The starting design was a nanobody directed at a helix-turn-helix domain-containing protein.

Target sequence: MIPIEEKRVAYRHPQLRELQARQESGFFLHPQVQLAWVEMAAELGTQALVVGILLQFRFLLSQKESVTLPKNFLARFGISRGAKQRALKNLENAGLVRVSRVTGHSSRIAPLKI

Starting nanobody: QVQLQESGGGLVQAGGSLRLSCAASGQTDDVRSTGWFRQAPGKEREFVALILRVKDRTYYADSVQGRFTISRDNAETTVYLQMNSLKPEDTAVYYCAASRRFRATRVEEAAYWGQGTQVTVSS

Co-folded model of the target and the binder:
């Protein structure tokens, strides 16, 4: 004899936990991404916002001091090579990222503390 | 180029209030923050308050938190610093600064400076 509320909780609880486990075993945005950083990136335009969020994703997963943003990865989100360069320039000029450029190597990017 | 003109400085008794104004003119398209720094005699220029273009987010130095309020007018061309509960330690030349960076709380991050306005707080 399970009350309707307990039945609803059980259905939600197992299904919600299963969905959460799939999300936790898959890729999702890290909860440590600061919304204020995202808001500032959005001020620079949609492409800067998208590049910024993808940077945060890779940065927080890597646990390294900087990351690369491969063109094939950005292309999955509709970001062309030119859009990437403009977005990174805008993010850098606004003080949201640091870009390290070494001749012969892909640029390495890190988000800056706000 | 961006030109910044401060006004509103003067002499006030401790516990009093003043409001500083900073009028910006010129090509402000890439100005992402505007704020105030101050320099007391014999000391380095230090951060006071900053307001961002994005949603008027604000930052304050610990020494002025709760006493000073930075704001922007509806036309977004003038930034104000309301200074309440003034102390003799607040005596300084106050400089308006504008930056291309959002959180520009360091002197070297400012792109444009005003000429400064004197604030003197007497005991």
């Amino acid at each position: 004899m399970i009350p309707i509320e307990e039945k609803r909780v059980a259905y939600r609880h197992p299904q919600l936990r299963e969905l959460q486990a799939r999300q936790e075993s898959g890729f999702f945005l890290h909860p440590q991404v600061q919304l204020a950083w995202v808001e500032m990136a959005a001020e620079l335009g949609t492409q800067a916002l998208v590049v910024g969020i993808l940077l945060q994703f890779r940065f927080l997963l890597s646990q390294k001091e900087s990351v690369t943003l491969p063109k094939n990865f950005l292309a999955r989100f509709g970001i062309s090579r030119g859009a990437k360069q403009r977005a990174l320039k805008n993010l850098e000029n606004a003080g949201l990222v640091r870009v390290s450029r070494v001749t012969g190597h892909s640029s390495r990017i890190a988000p800056l503390k706000i | 180029q961006v030109q910044l003109q401060e006004s509103g400085g003067g002499l006030v008794q401790a516990g009093g209030s003043l409001r500083l104004s900073c009028a910006a003119s010129g090509q402000t398209d890439d100005v992402r923050s505007t704020g105030w720094f101050r320099q007391a005699p014999g000391k380095e220029r230090e951060f006071v308050a900053l307001i961002l273009r994005v949603k008027d987010r604000t930052y304050y130095a610990d020494s002025v938190q709760g006493r000073f309020t930075i704001s922007r007018d509806n036309a977004e061309t003038t930034v104000y610093l309301q200074m309440n509960s003034l102390k003799p330690e607040d005596t300084a030349v106050y400089y308006c600064a504008a930056s291309r960076r959002f959180r520009a709380t360091r002197v070297e991050e400012a792109a444009y400076w005003g000429q400064g306005t004197q604030v003197t707080v007497s005991s």

Numbering is sequential along each chain, not by an antibody scheme. All structures and binding outcomes here were computed, not measured.

The nanobody's CDR2 loop lay against a target helix. Its R53 formed a salt bridge with target E43, K55 and R57 paired with E39, and L52 and V54 rested on M40. In CDR3, F102 covered a hydrophobic patch of target M40, L44, A94 and L96, flanked by binder R101 and R103. From CDR1, R32 reached the same patch. Every mutation below was in the nanobody, and every contact partner belongs to the target.

## Trial 1

Y59W enlarged a CDR2 residue that grazed M40 and I114, while R103Y replaced an arginine that leaned on I114 and hydrogen-bonded to its backbone. My read on this pair: probably a large loss in predicted affinity. No reliable pose emerged. Two bulky rings may have crowded I114, but neither could be blamed alone.

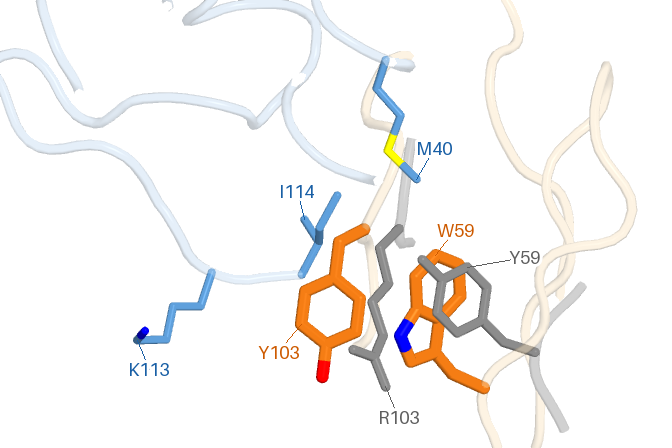
R103Y and Y59W near target M40, K113 and I114, with old side chains gray, new ones orange and target residues blue. Only one of the repeated predictions is pictured each time, with dashes for its possible hydrogen bonds; the text counts only contacts that most of the models share.

## Trial 2

K55Y removed a salt bridge to E39, and F102S removed the ring covering the hydrophobic patch. Basically, these mutations pushed predicted binding sharply downward. The nanobody could not be placed with confidence. Serine is small and polar and tyrosine is uncharged, so both hydrophobic burial and charge pairing probably suffered.

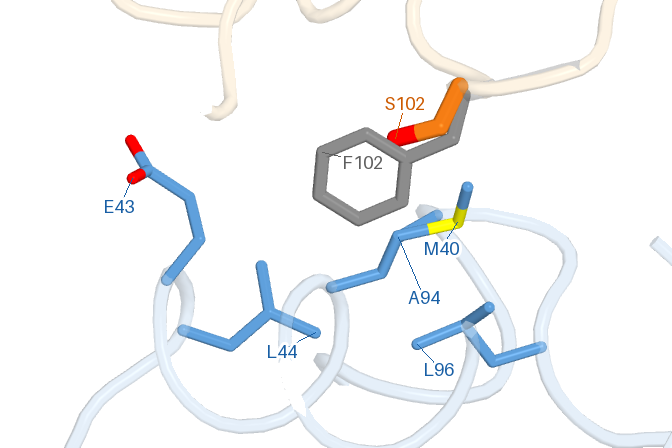
F102S, overlaid on the parent's pose, among target M40, E43, L44, A94 and L96.

## Trial 3

R53K shortened the positive partner of E43, and K55F put a nonpolar ring in place of a lysine paired with E39. With these mutations, modelled binding weakened greatly. The pose became uncertain, perhaps because CDR2 no longer complemented the helix's two acidic side chains as well.

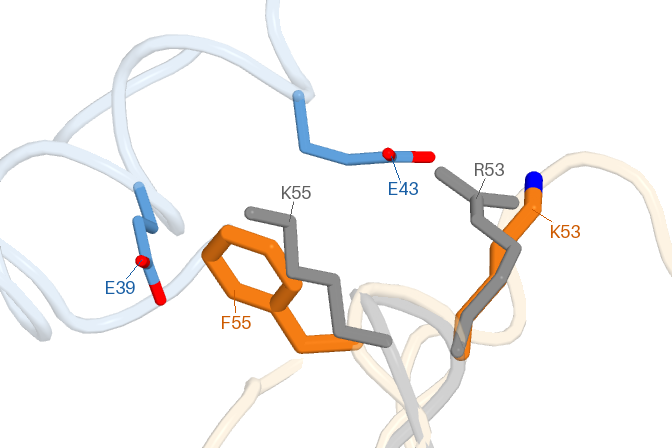
K55F and R53K, overlaid on the parent's pose, beside target E39 and E43.

## Trial 4

F102I changed the residue on the hydrophobic patch, whose backbone also hydrogen-bonded to that of A94, and R103Y changed its neighbor on I114. With both in place, predicted binding fell steeply. No dependable pose was found. Branched isoleucine may not substitute for a flat ring, although R103Y, shared with trial 1, was also suspect.

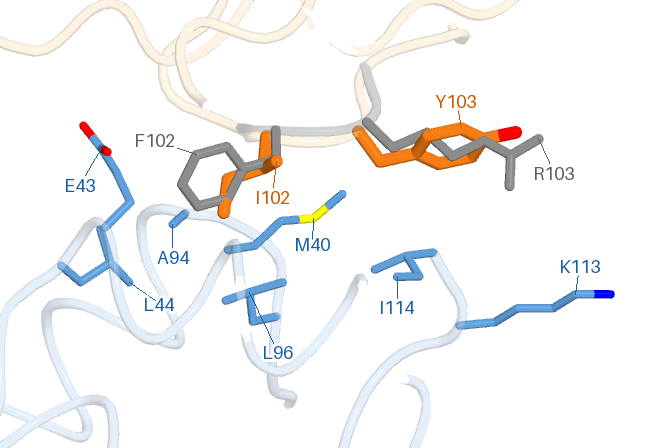
F102I and R103Y, overlaid on the parent's pose, near target M40, L44, A94, L96 and I114.

## Trial 5

R100K and R101L replaced adjacent CDR3 arginines, the first brushing N93 and A94, the second lying against A94 and G95. Under these mutations, computed affinity moved far downward. The placement was too uncertain to show why. Arginine's reach or charge may have mattered here.

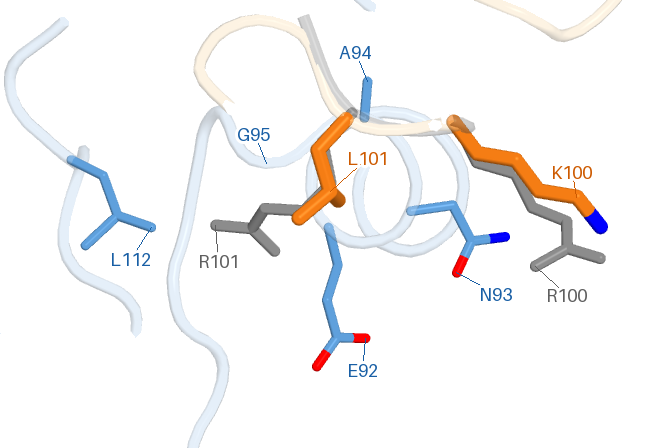
R101L and R100K beside target E92, N93, A94, G95 and L112.

## Trial 6

K55G deleted a side chain paired with E39, and R103I offered I114 a hydrophobic neighbor in place of a hydrogen-bonding one. Against the parent, still the starting design, the pair likely lost on predicted binding. No convincing pose remained. The missing salt bridge was one plausible cause, and glycine may also have loosened CDR2.

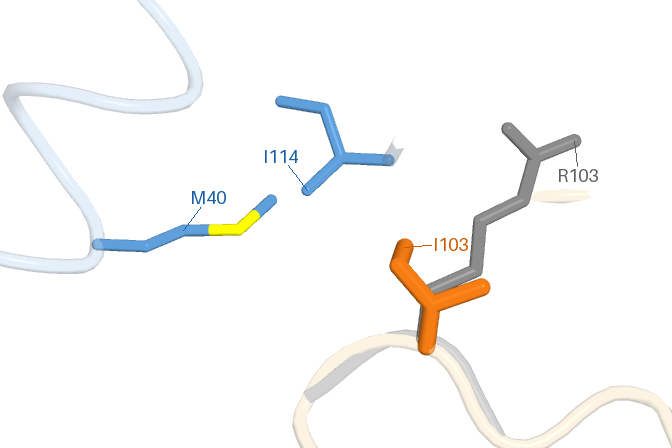
R103I, overlaid on the parent's pose, near target M40 and I114.

## Trial 7

K55R exchanged one positive residue for another at E39, while Y59I removed the ring that skimmed M40 and I114. My read on this pair: probably no real difference in predicted affinity, so the parent stayed. R55 kept the salt bridge, I59 had no consistent contact, and binder R103 lost its hydrogen bond to I114. Either positive side chain seemed workable at 55, unless opposing effects cancelled.

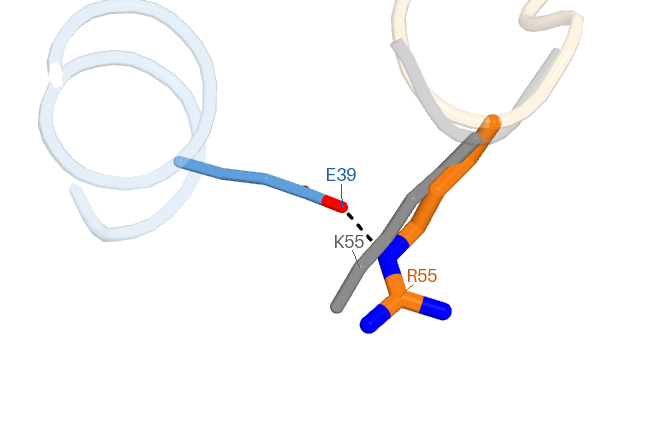
K55R beside target E39.

## Trial 8

R32F altered the CDR1 contact with L44 and A94, and L52W enlarged a residue resting on M40. Basically, the pair pushed modelled binding far downward. There was no trustworthy pose to inspect. Hydrophobic surfaces still impose limits on shape, and either ring may have fitted poorly.

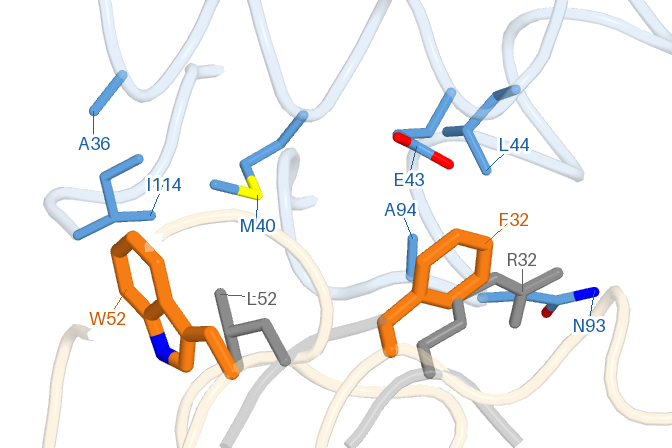
R32F and L52W near target A36, M40, E43, L44 and A94.

## Trial 9

R57Y replaced an arginine salt-bridged to E39, and R103V replaced the one touching and hydrogen-bonding to I114. With these mutations, predicted binding improved, and the variant became the parent. Y57 lay against A36 and E39 and hydrogen-bonded to E39. V103 kept contact with I114 without the hydrogen bond. Tyrosine plausibly added packing while still giving the glutamate a polar partner, though the two mutations' contributions were not separated.

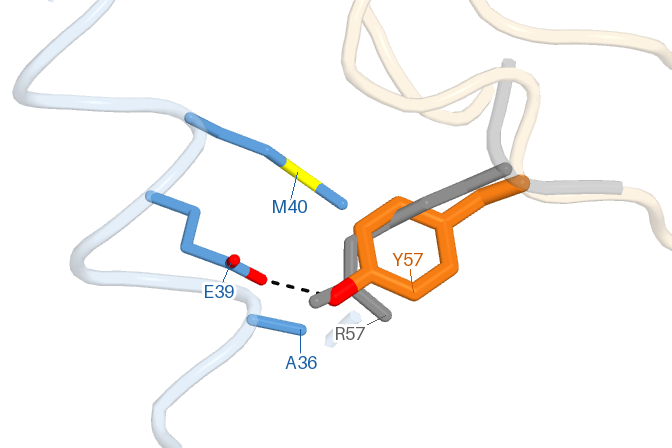
R57Y beside target A36, E39 and M40.

## Trial 10

Y57K swapped the new ring on A36 and E39 for a positive charge, and R100Y put a ring where arginine had lightly touched N93 and A94. With both in place, expected binding fell sharply. The pose was unresolved. Charge alone may not have replaced tyrosine's packing, or Y100 may have disturbed CDR3.

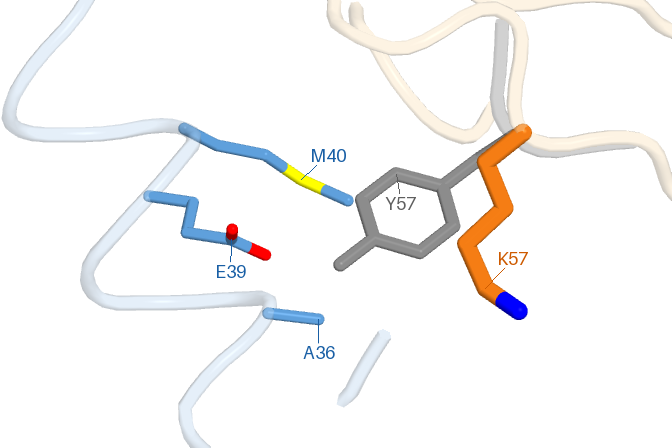
Y57K, overlaid on the parent's pose, beside target A36, E39 and M40.

## Trial 11

V54F enlarged a CDR2 residue that, in this parent, touched only E39. Under this mutation, predicted affinity moved upward, and F54 was carried forward. The ring spanned E39, M40 and E43. As the only mutation, it earned the credit, probably by covering the methionine and the nonpolar stems of both glutamates.

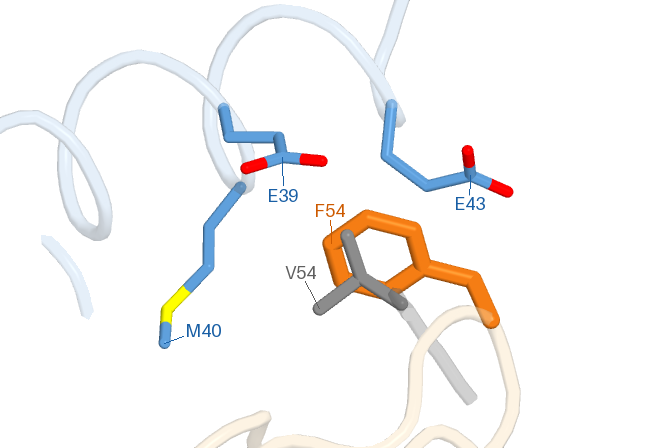
V54F against target E39, M40 and E43.

## Trial 12

K55G removed the remaining salt bridge to E39, and V107P changed a CDR3 residue with no persistent target contact. Against the parent, the pair likely lost heavily on computed binding. Neither new residue engaged the target steadily. The lost lysine was the simplest explanation, although proline could have acted through loop shape.

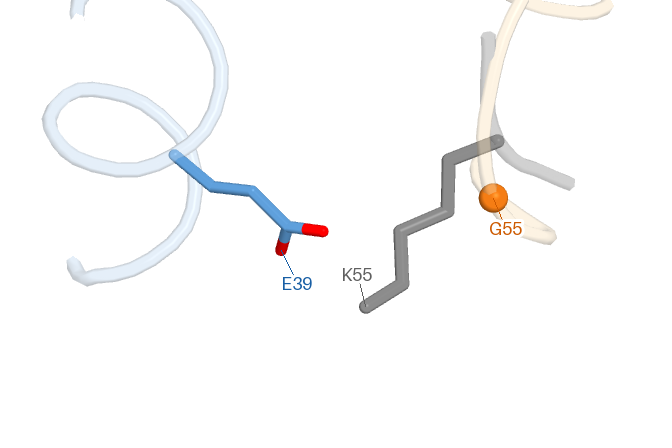
K55G beside target E39.

## Trial 13

L52V shortened a side chain resting on M40, and V107P again altered that noncontacting CDR3 position. My read on this pair: probably a gain in predicted affinity. Both mutations joined the parent. V52 only grazed M40 and P107 made no steady contact, but binder Y57 now reached M40. The smaller valine may have made room, or proline may have stiffened CDR3. The result also pointed toward K55G as the problem in trial 12.

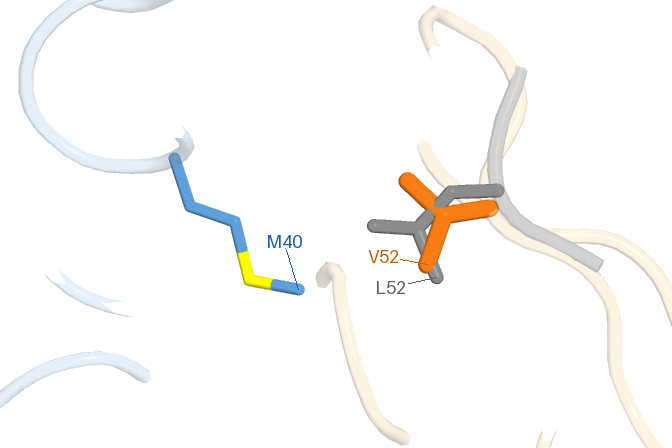
L52V beside target M40.

## Trial 14

Y57G stripped away the ring on A36, E39 and M40, while F102Y added a hydroxyl to the ring contacting M40, E43, L44, A94 and L96. Basically, this pushed predicted binding steeply downward. No clear pose survived. Lost CDR2 packing, a hydroxyl buried among nonpolar groups, or both could have been responsible.

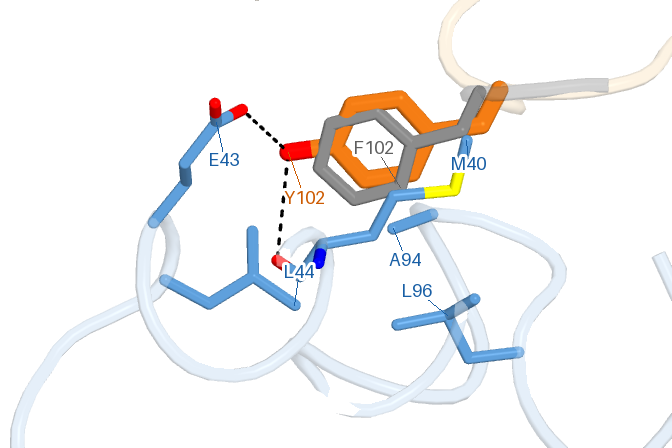
F102Y among target M40, E43, L44, A94 and L96.

## Trial 15

F54I replaced the ring spanning E39, M40 and E43 with a branched side chain. With F54I, modelled binding weakened. I54 touched the same residues and binder V52 gained firmer contact with M40, but Y57 lost its packing against E39. Since phenylalanine had outperformed both valine and isoleucine, its broad, flat face probably suited this helix better.

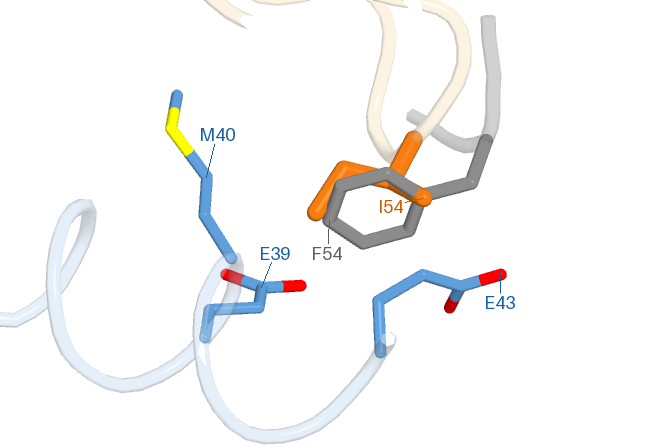
F54I against target E39, M40 and E43.

## Trial 16

Y57N shrank the residue covering A36, E39 and M40, and R101V shortened the one against A94 and G95. With both in place, predicted binding fell a long way. V101 retained its partners and V52 settled against M40, but N57 held only M40, losing A36 and the contact and hydrogen bond with E39. That implicated position 57, without clearing the loss of R101's charge.

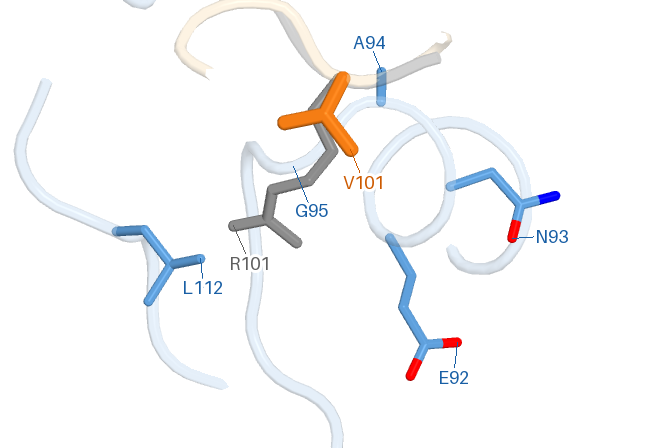
R101V beside target E92, N93, A94, G95 and L112.

## The resulting design

The best design came from trial 13 and carried L52V, V54F, R57Y, R103V and V107P. It was predicted to bind far better than the start, with a confidently modelled interface.

Final nanobody: QVQLQESGGGLVQAGGSLRLSCAASGQTDDVRSTGWFRQAPGKEREFVALIVRFKDYTYYADSVQGRFTISRDNAETTVYLQMNSLKPEDTAVYYCAASRRFVATRPEEAAYWGQGTQVTVSS

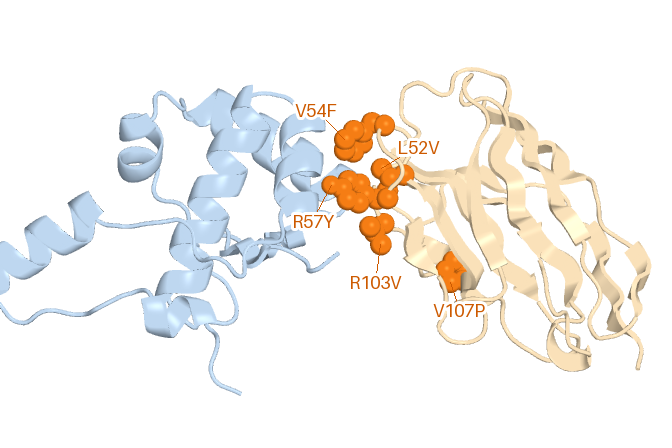
The final complex, with the target pale blue, the nanobody pale orange and side chains that differ from the start as orange spheres.

Against the target helix bearing A36, E39, M40 and E43, the predictions favored two CDR2 rings and a positive charge: phenylalanine at 54 for broad contact, tyrosine at 57 for packing and a hydrogen bond, and lysine, or perhaps arginine, at 55 to pair with E39. In CDR3, they favored keeping F102 on the hydrophobic patch and R101 beside target A94 and G95, with valine sufficient at 103 against I114. Binder R32 and Y59 completed the interface, while V52 and P107 were favored as a pair.

The predictions argued against removing the charge at 55, shrinking the rings at 54 or 57, replacing R101 or F102, and adding rings at 32, 52, 100 or 103. Apart from position 54, those cautions came from paired mutations, so each remained an inference about the individual residue.